# Nanobody contacts with a tail fiber assembly protein

The target was a tail fiber assembly protein.

Target sequence: MKWNGDMWVDDPDAQRAKLVADATQHKTDLLNLADYKISILQDAVTYNLATDEESSMLESWRKFRVLVNRINENDPQNIIWPESPE

Starting nanobody (both chains numbered sequentially): QVQLVESGGGLVQAGGSLRLSCTASGRTFSIGVMAWFRQAPGKERDRVSAIYLFSSITWYHDSVKGRFTISRDNAKNTVYLQMNSLKPEDTAVYYCAASRRQDIDDDEAYDYWGQGTQVTVSS

Modelled complex:
Amino acid sequence: MKWNGDMWVDDPDAQRAKLVADATQHKTDLLNLADYKISILQDAVTYNLATDEESSMLESWRKFRVLVNRINENDPQNIIWPESPE
Amino acid sequence: QVQLVESGGGLVQAGGSLRLSCTASGRTFSIGVMAWFRQAPGKERDRVSAIYLFSSITWYHDSVKGRFTISRDNAKNTVYLQMNSLKPEDTAVYYCAASRRQDIDDDEAYDYWGQGTQVTVSS
């Protein structure tokens, strides 16, 4: 097994571990993005400032967050990343 | 939802080099893998190379190993295919494709496709 600067060559266990680690980071990044978008849209709804478009977008981001949270990053070959609302 | 635009194709003599580019736009957060396919006249479309976008782990068909290199630039949402030591049998339309899966090997899961770019290698 050798590291070639980007990936482990001829080491399927190391390659899988990197795929798991990178899927974990991407899931975290998507959850953080969704949390940010939801917080702003929820504030608009809470204070009756939301447009119809913002209310619809809040629903879409909440559904996205549910789907991303269900991603099993420890099984990276079966991941299907949900489409983001924007 | 995701648009892919290829560029960089053309005519080149055997032994020459070309670099293909594929730029993704739209809802690109959902893309887990990108790949290059090629289809020569009368042949099936075959996956040539692929890359996991977040890990940068790469894959190459045996016929191109050591000659082709796939890479990406996340800042530009662009994937490249550097093709060196080109042979007449590399002549084909090259397609950029993308999948929401984290699995390079499922050719049926590539849901987004570019229009293709012609590569012609003369002897």
């Amino acid at each position: 097994m050798k590291w070639n600067g980007d990936m482990w060559v001829d080491d399927p266990d190391a390659q899988r571990a990197k795929l798991v680690a990178d899927a974990t980071q991407h899931k975290t990044d998507l959850l953080n993005l969704a949390d940010y978008k939801i917080s702003i849209l929820q504030d608009a709804v809470t204070y009756n400032l939301a447009t119809d478009e913002e209310s619809s977008m809040l629903e879409s981001w909440r559904k996205f967050r549910v789907l991303v949270n269900r991603i099993n990053e420890n099984d990276p070959q079966n991941i299907i990343w949900p489409e983001s609302p924007e | 939802q995701v648009q892919l635009v290829e560029s960089g194709g053309g005519l080149v003599q055997a032994g020459g080099s070309l670099r293909l580019s594929c730029t993704a736009s739209g809802r690109t957060f959902s893309i887990g893998v990108m790949a290059w396919f090629r289809q020569a006249p009368g042949k099936e479309r075959d996956r040539v190379s692929a890359i996991y976008l977040f890990s940068s782990i790469t894959w190459y068909h045996d016929s191109v190993k050591g000659r082709f290199t796939i890479s990406r630039d996340n800042a530009k949402n662009t994937v490249y295919l550097q093709m060196n030591s080109l042979k007449p049998e590399d002549t084909a339309v090259y397609y950029c494709a993308a999948s929401r899966r984290q699995d390079i090997d499922d050719d049926e899961a590539y849901d987004y496709w570019g229009q293709g770019t012609q590569v012609t290698v003369s002897s």

Nothing was tested at the bench: all structures and effects on binding were computed.

## CDR1 and CDR2

The first candidate put tyrosine in place of both Gly32 and Phe54 of the nanobody, and was predicted to reduce affinity. Gly32 had grazed the target's Trp81, while Phe54 had rested against its His26. The model could not place the variant reliably. A ring may have been too bulky where glycine had sat, but the two changes could not be separated.

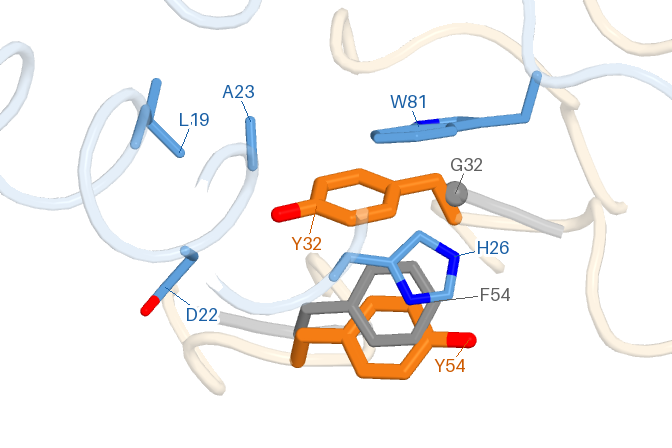
Tyrosine in place of Gly32 and Phe54 near the target's His26 and Trp81, with old side chains gray, new ones orange and target residues blue. In every panel, a dashed line is a polar contact in that particular model; the text counts only contacts that most of the models share.

Relative to the starting design, histidine in place of Phe54 with arginine in place of Ser55 was predicted to bind worse. The original pair had lain against the target's His26 and Asp22. Although arginine can form a salt bridge with aspartate, no dependable complex emerged to show one.

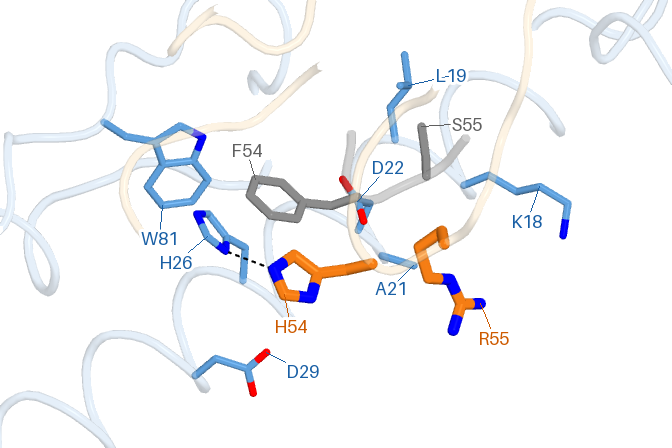
Histidine in place of Phe54 and arginine in place of Ser55, near the target's Asp22 and His26.

## CDR3 and the target's C-terminal loop

With serine in place of Arg101, predicted binding went up. The arginine had hydrogen-bonded to the backbone of the target's Gln77 and leaned on its Ile80, whereas serine only brushed Ile79, Ile80 and Trp81 there. Since the gain came with less contact, the long, charged side chain may have cost more to accommodate than it returned. This candidate became the current lead.

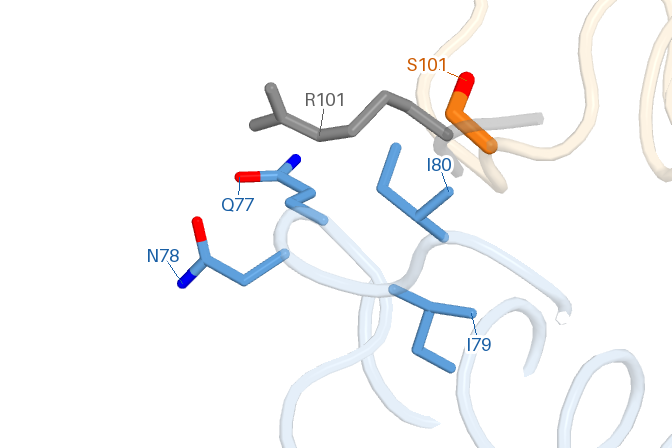
Serine in place of Arg101, beside the target's Gln77, Ile79 and Ile80.

## Around the target's Lys18, His26 and Trp81

Tyrosine in place of Phe54, combined with aspartate in place of Ser56, left expected binding about as it was. Tyrosine kept the contact with the target's His26. Aspartate reached the target's Lys18, where serine had had no steady partner, but the pairing of opposite charges brought no evident net benefit. Neither change was kept.

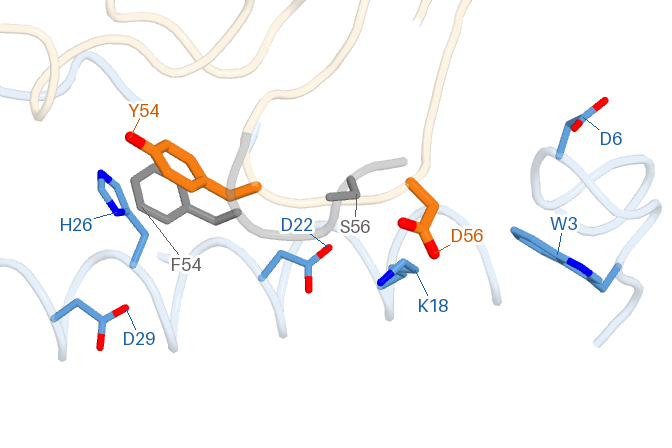
Tyrosine in place of Phe54 and aspartate in place of Ser56, near the target's Lys18 and His26.

Putting arginine in place of Gly32 and tyrosine in place of Phe54 sharply reduced predicted affinity. No credible bound arrangement replaced the old contacts with the target's Trp81 and His26. Tyr54 had just been tolerated in another pairing, so suspicion fell on the large, charged residue at position 32.

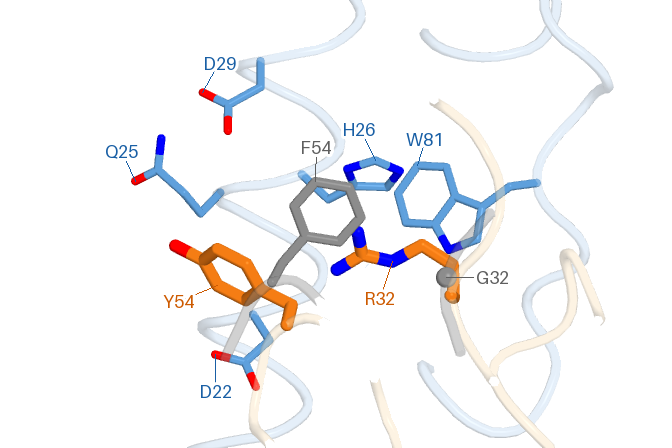
Arginine in place of Gly32 and tyrosine in place of Phe54, near the target's His26 and Trp81.

Relative to the current lead, aspartate in place of Ser56 with leucine in place of Gln102 was predicted to bind better. Gln102 had touched the target's Ile79 and Trp81, hydrogen-bonding to the latter. Leucine instead nestled against the target's Pro76 and Ile79, and its backbone hydrogen-bonded to that of Ile79. Asp56 found no lasting partner, so the nonpolar fit of leucine was the likelier cause, though it was not tested alone. Both changes were carried forward.

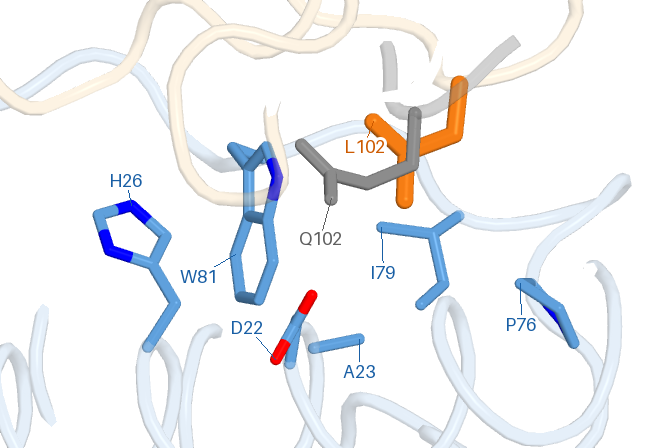
Leucine in place of Gln102, among the target's Pro76, Ile79 and Trp81.

With isoleucine in place of Gly32 and histidine in place of Tyr52, modelled binding went down steeply. Isoleucine pressed against the target's Trp81, and position 52 left the target's Leu19 for its Trp3. The nanobody shifted, gaining other contacts with those tryptophans but losing its hold on the target's Gln15, Asp22 and Ser84. The new contacts apparently did not compensate for the displacement.

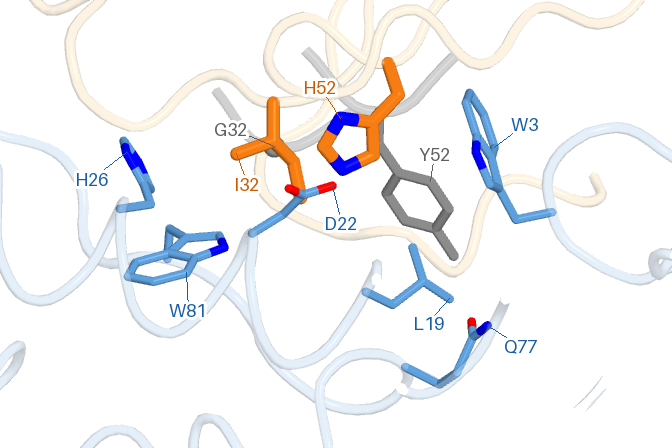
Isoleucine in place of Gly32 and histidine in place of Tyr52, near the target's Trp3, Leu19 and Trp81.

## CDR3 and its neighbors

Tyrosine in place of both Phe54 and Leu102 lowered expected binding. The nanobody again shifted. Tyr102 met the target's Ala23, Pro76 and Trp81 but lost the backbone bond to its Ile79. Of the target residues around Phe54, Tyr54 kept Asp22 and His26 but gave up Leu19, Ala23 and Trp81. The larger side chains may have been unable to fit together in the original orientation.

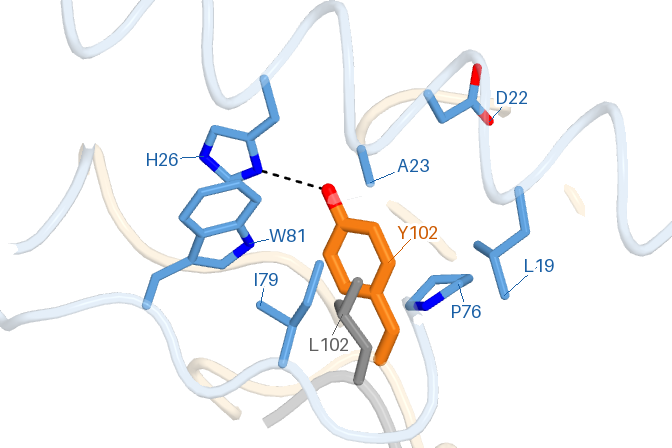
Tyrosine in place of Leu102, near the target's Ala23, Pro76, Ile79 and Trp81.

Tryptophan in place of both Arg100 and Leu102 was predicted to reduce affinity greatly. Arg100 had lain along the target's Ile80, Trp81 and Glu83, hydrogen-bonding to the Trp81 backbone, while Leu102 had held the target's Pro76 and Ile79. The variant's placement was uncertain, perhaps because the bulky rings disrupted this close backbone pairing.

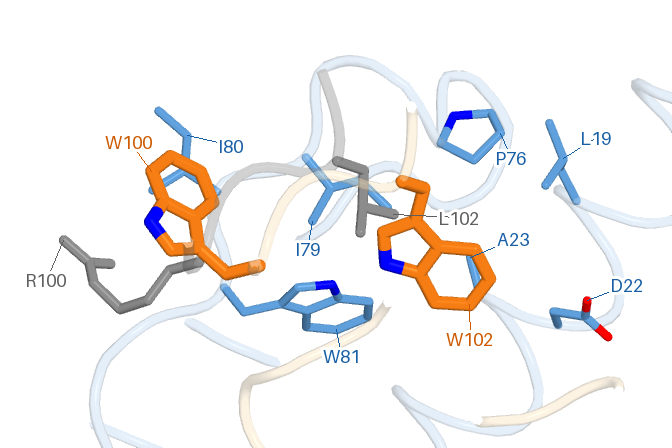
Tryptophan in place of Arg100 and Leu102, near the target's Pro76, Ile79, Ile80 and Trp81.

Relative to the current lead, tryptophan in place of Ser55 with histidine in place of Tyr112 was expected to bind far worse. Ser55 had sat against the target's Asp22, and Tyr112 had only skimmed its Glu83. The model settled on no trustworthy complex. Crowding at position 55 was a plausible but unisolated cause.

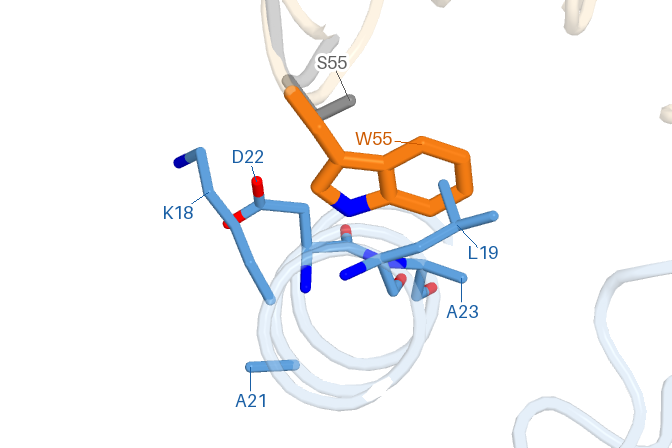
Tryptophan in place of Ser55 near the target's Asp22, with the variant laid onto the earlier design's pose.

With valine in place of Ser101, predicted binding fell a long way. Serine had lightly touched the target's Ile79 and Ile80. Valine leaned firmly on Ile80, and the nanobody's Ser55 gained a hydrogen bond to the target's Asp22. These contacts did not explain the loss, although valine, like arginine before it, suggested that position 101 favored a small side chain.

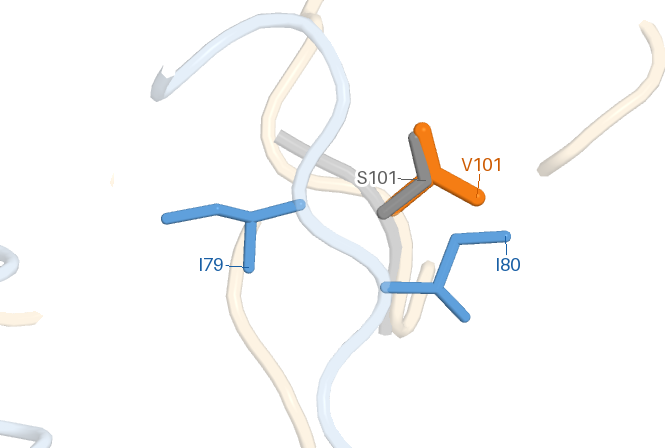
Valine in place of Ser101, beside the target's Ile79 and Ile80.

## CDR1 and CDR2 at the target's His26

Leucine in place of Phe29, together with tyrosine in place of Phe54, boosted expected binding. Leu29 preserved the backbone hydrogen bond to the target's His26 and lay against its Ser84 rather than its Leu33. Tyr54 narrowed the broad contacts of phenylalanine to His26, while the nanobody's Ser55 gained a hydrogen bond to the target's Asp22. The loops may have seated more comfortably, but neither change could be credited alone. The pair entered the current lead.

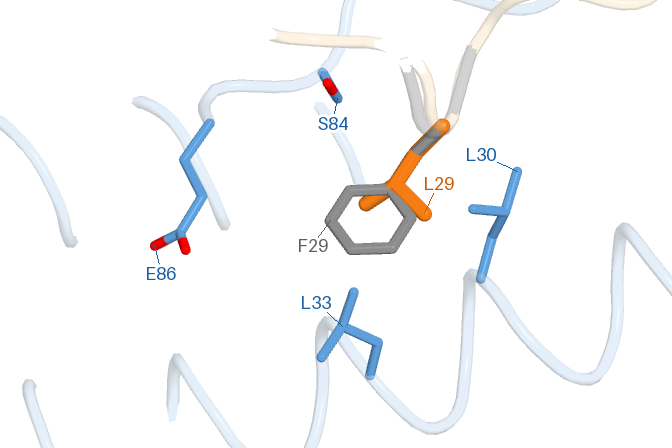
Leucine in place of Phe29, near the target's Leu33 and Ser84.

Glycine in place of Ser30 with histidine in place of Tyr54 greatly reduced predicted affinity. Serine had hydrogen-bonded to the backbone of the target's Pro82 and Ser84, and glycine, lacking a hydroxyl, retained only glancing contact. His54 added a hydrogen bond to the target's His26, but Ser55 lost its own to the target's Asp22. The lost serine bonds may have outweighed the new one.

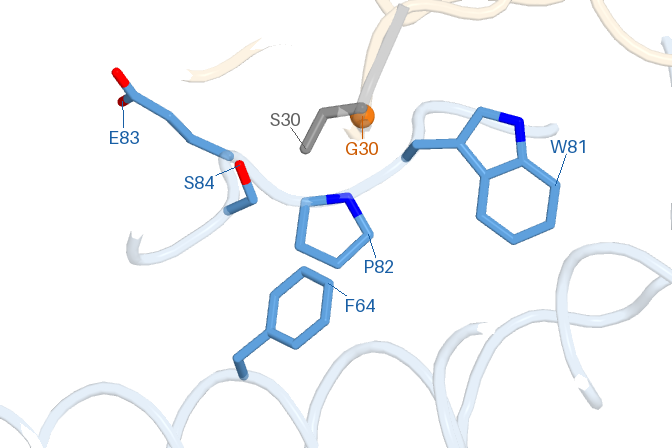
Glycine in place of Ser30, near the target's Trp81, Pro82 and Ser84.

## Around the target's Leu19 and Asp22

Relative to the current lead, alanine in place of Val33 with threonine in place of Ser55 was predicted to bind much worse. Val33 had made no steady target contact, whereas Ser55 had hydrogen-bonded to the target's Asp22. The complex could not be modelled with confidence, leaving the cause open.

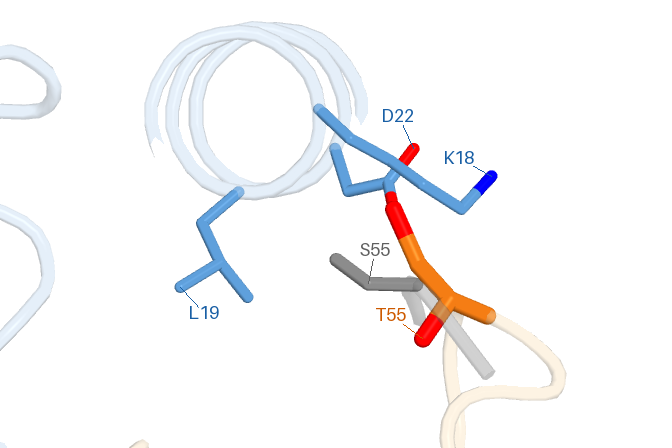
Threonine in place of Ser55, near the target's Lys18, Leu19 and Asp22.

With threonine in place of Ser55 as the only change, computed binding dropped sharply. Threonine still touched the target's Asp22 but no longer hydrogen-bonded to it. Both residues carry a hydroxyl, so the extra methyl group was presumably hard to accommodate.

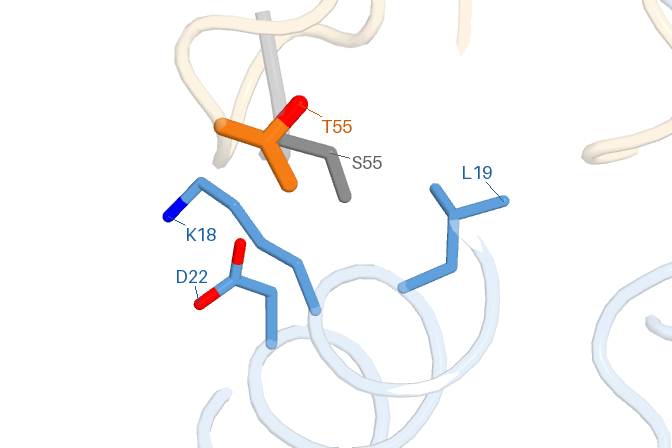
Threonine alone in place of Ser55, beside the target's Asp22.

## Across CDR3 and CDR2

Arginine in place of Ser101 with serine in place of Leu102 cut expected binding severely. Arginine returned to the target's Ile80. Ser102 kept the backbone bond to the target's Ile79, touched its Gln77 and hydrogen-bonded to its Trp81, but surrendered leucine's nonpolar contacts. Elsewhere the nanobody's Arg27 and Tyr54 gained contacts, while Leu29 lost its bond to the target's His26 and Arg100 stopped resting on Trp81. Either change could have been responsible.

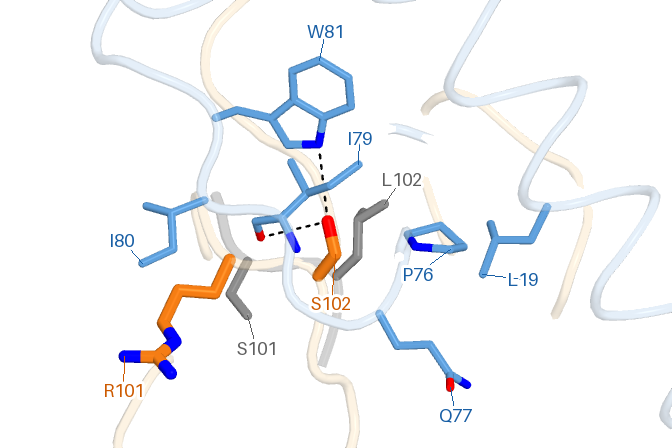
Arginine in place of Ser101 and serine in place of Leu102, near the target's Gln77, Ile79, Ile80 and Trp81.

Histidine in place of Tyr52 was predicted to reduce affinity. It remained against the target's Leu19, but the nanobody's Ser55 lost its hydrogen bond to the target's Asp22. The smaller, more polar ring was probably a poorer partner for leucine.

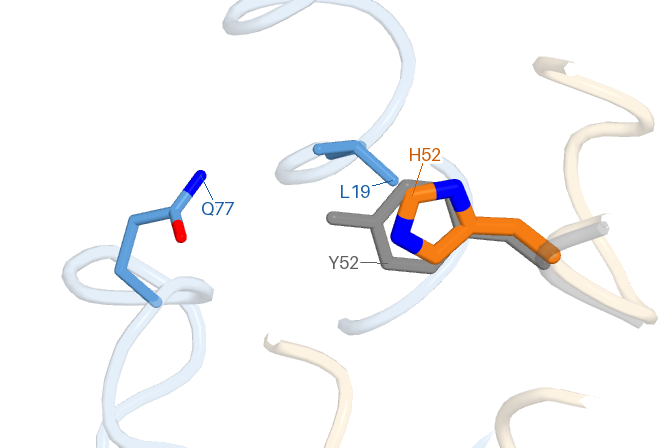
Histidine in place of Tyr52, beside the target's Leu19.

Relative to the current lead, threonine in place of both Ser55 and Asp111 was expected to bind worse. Position 111 had no steady target contact before or after. This time Thr55 hydrogen-bonded to the target's Asp22 through both backbone and side chain, so a missing bond could not explain every loss seen with threonine.

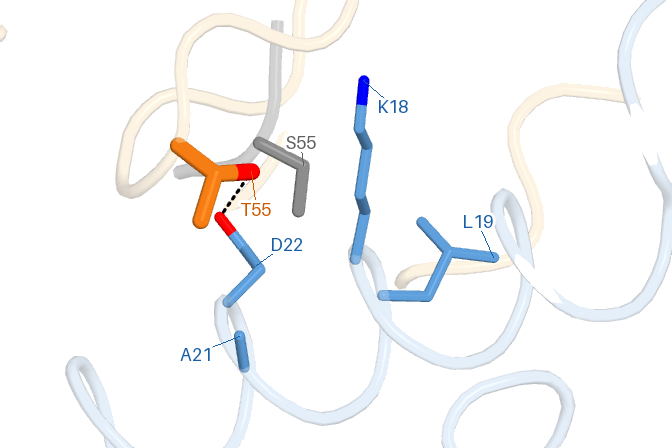
Threonine in place of Ser55, near the target's Leu19, Ala21 and Asp22.

## The whole interface

The best design carried Leu29, Tyr54, Asp56, Ser101 and Leu102. It was predicted to bind far better than the starting nanobody, with a confidently modelled interface.

Final sequence: QVQLVESGGGLVQAGGSLRLSCTASGRTLSIGVMAWFRQAPGKERDRVSAIYLYSDITWYHDSVKGRFTISRDNAKNTVYLQMNSLKPEDTAVYYCAASRSLDIDDDEAYDYWGQGTQVTVSS

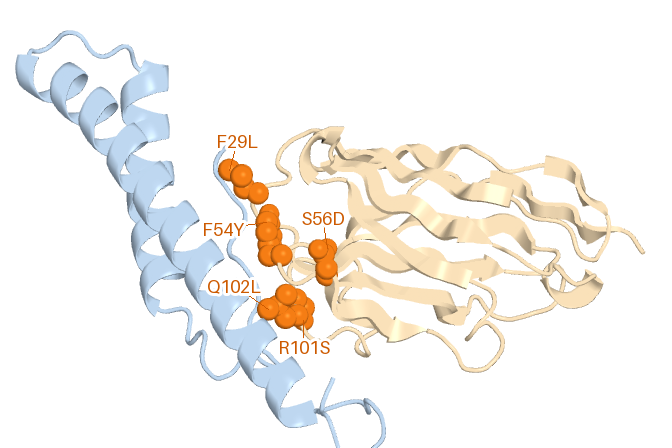
The final complex, with the target pale blue, the nanobody pale orange and the changed side chains as orange spheres.

Along the target's C-terminal loop, the predictions favored backbone pairing by the nanobody's Arg100 with Trp81 and by Leu102 with Ile79, with a small serine between them and a medium-sized nonpolar side chain at position 102. The nanobody's Arg27 and Ser30 supplied further hydrogen bonds to that loop's backbone.

On the target's helix, they favored the nanobody's Tyr52 and Ile57 against Leu19, phenylalanine or tyrosine at position 54 against His26, and serine at position 55 beside Asp22. Leu29, favored together with Tyr54, held His26 through its backbone.

The changes to avoid were larger residues at nanobody positions 55 and 101, histidine at 52 and, on the evidence of paired changes only, bulk at 32, glycine at 30, histidine at 54 and aromatic rings at 100 or 102. Extra contacts alone were a poor guide to predicted binding.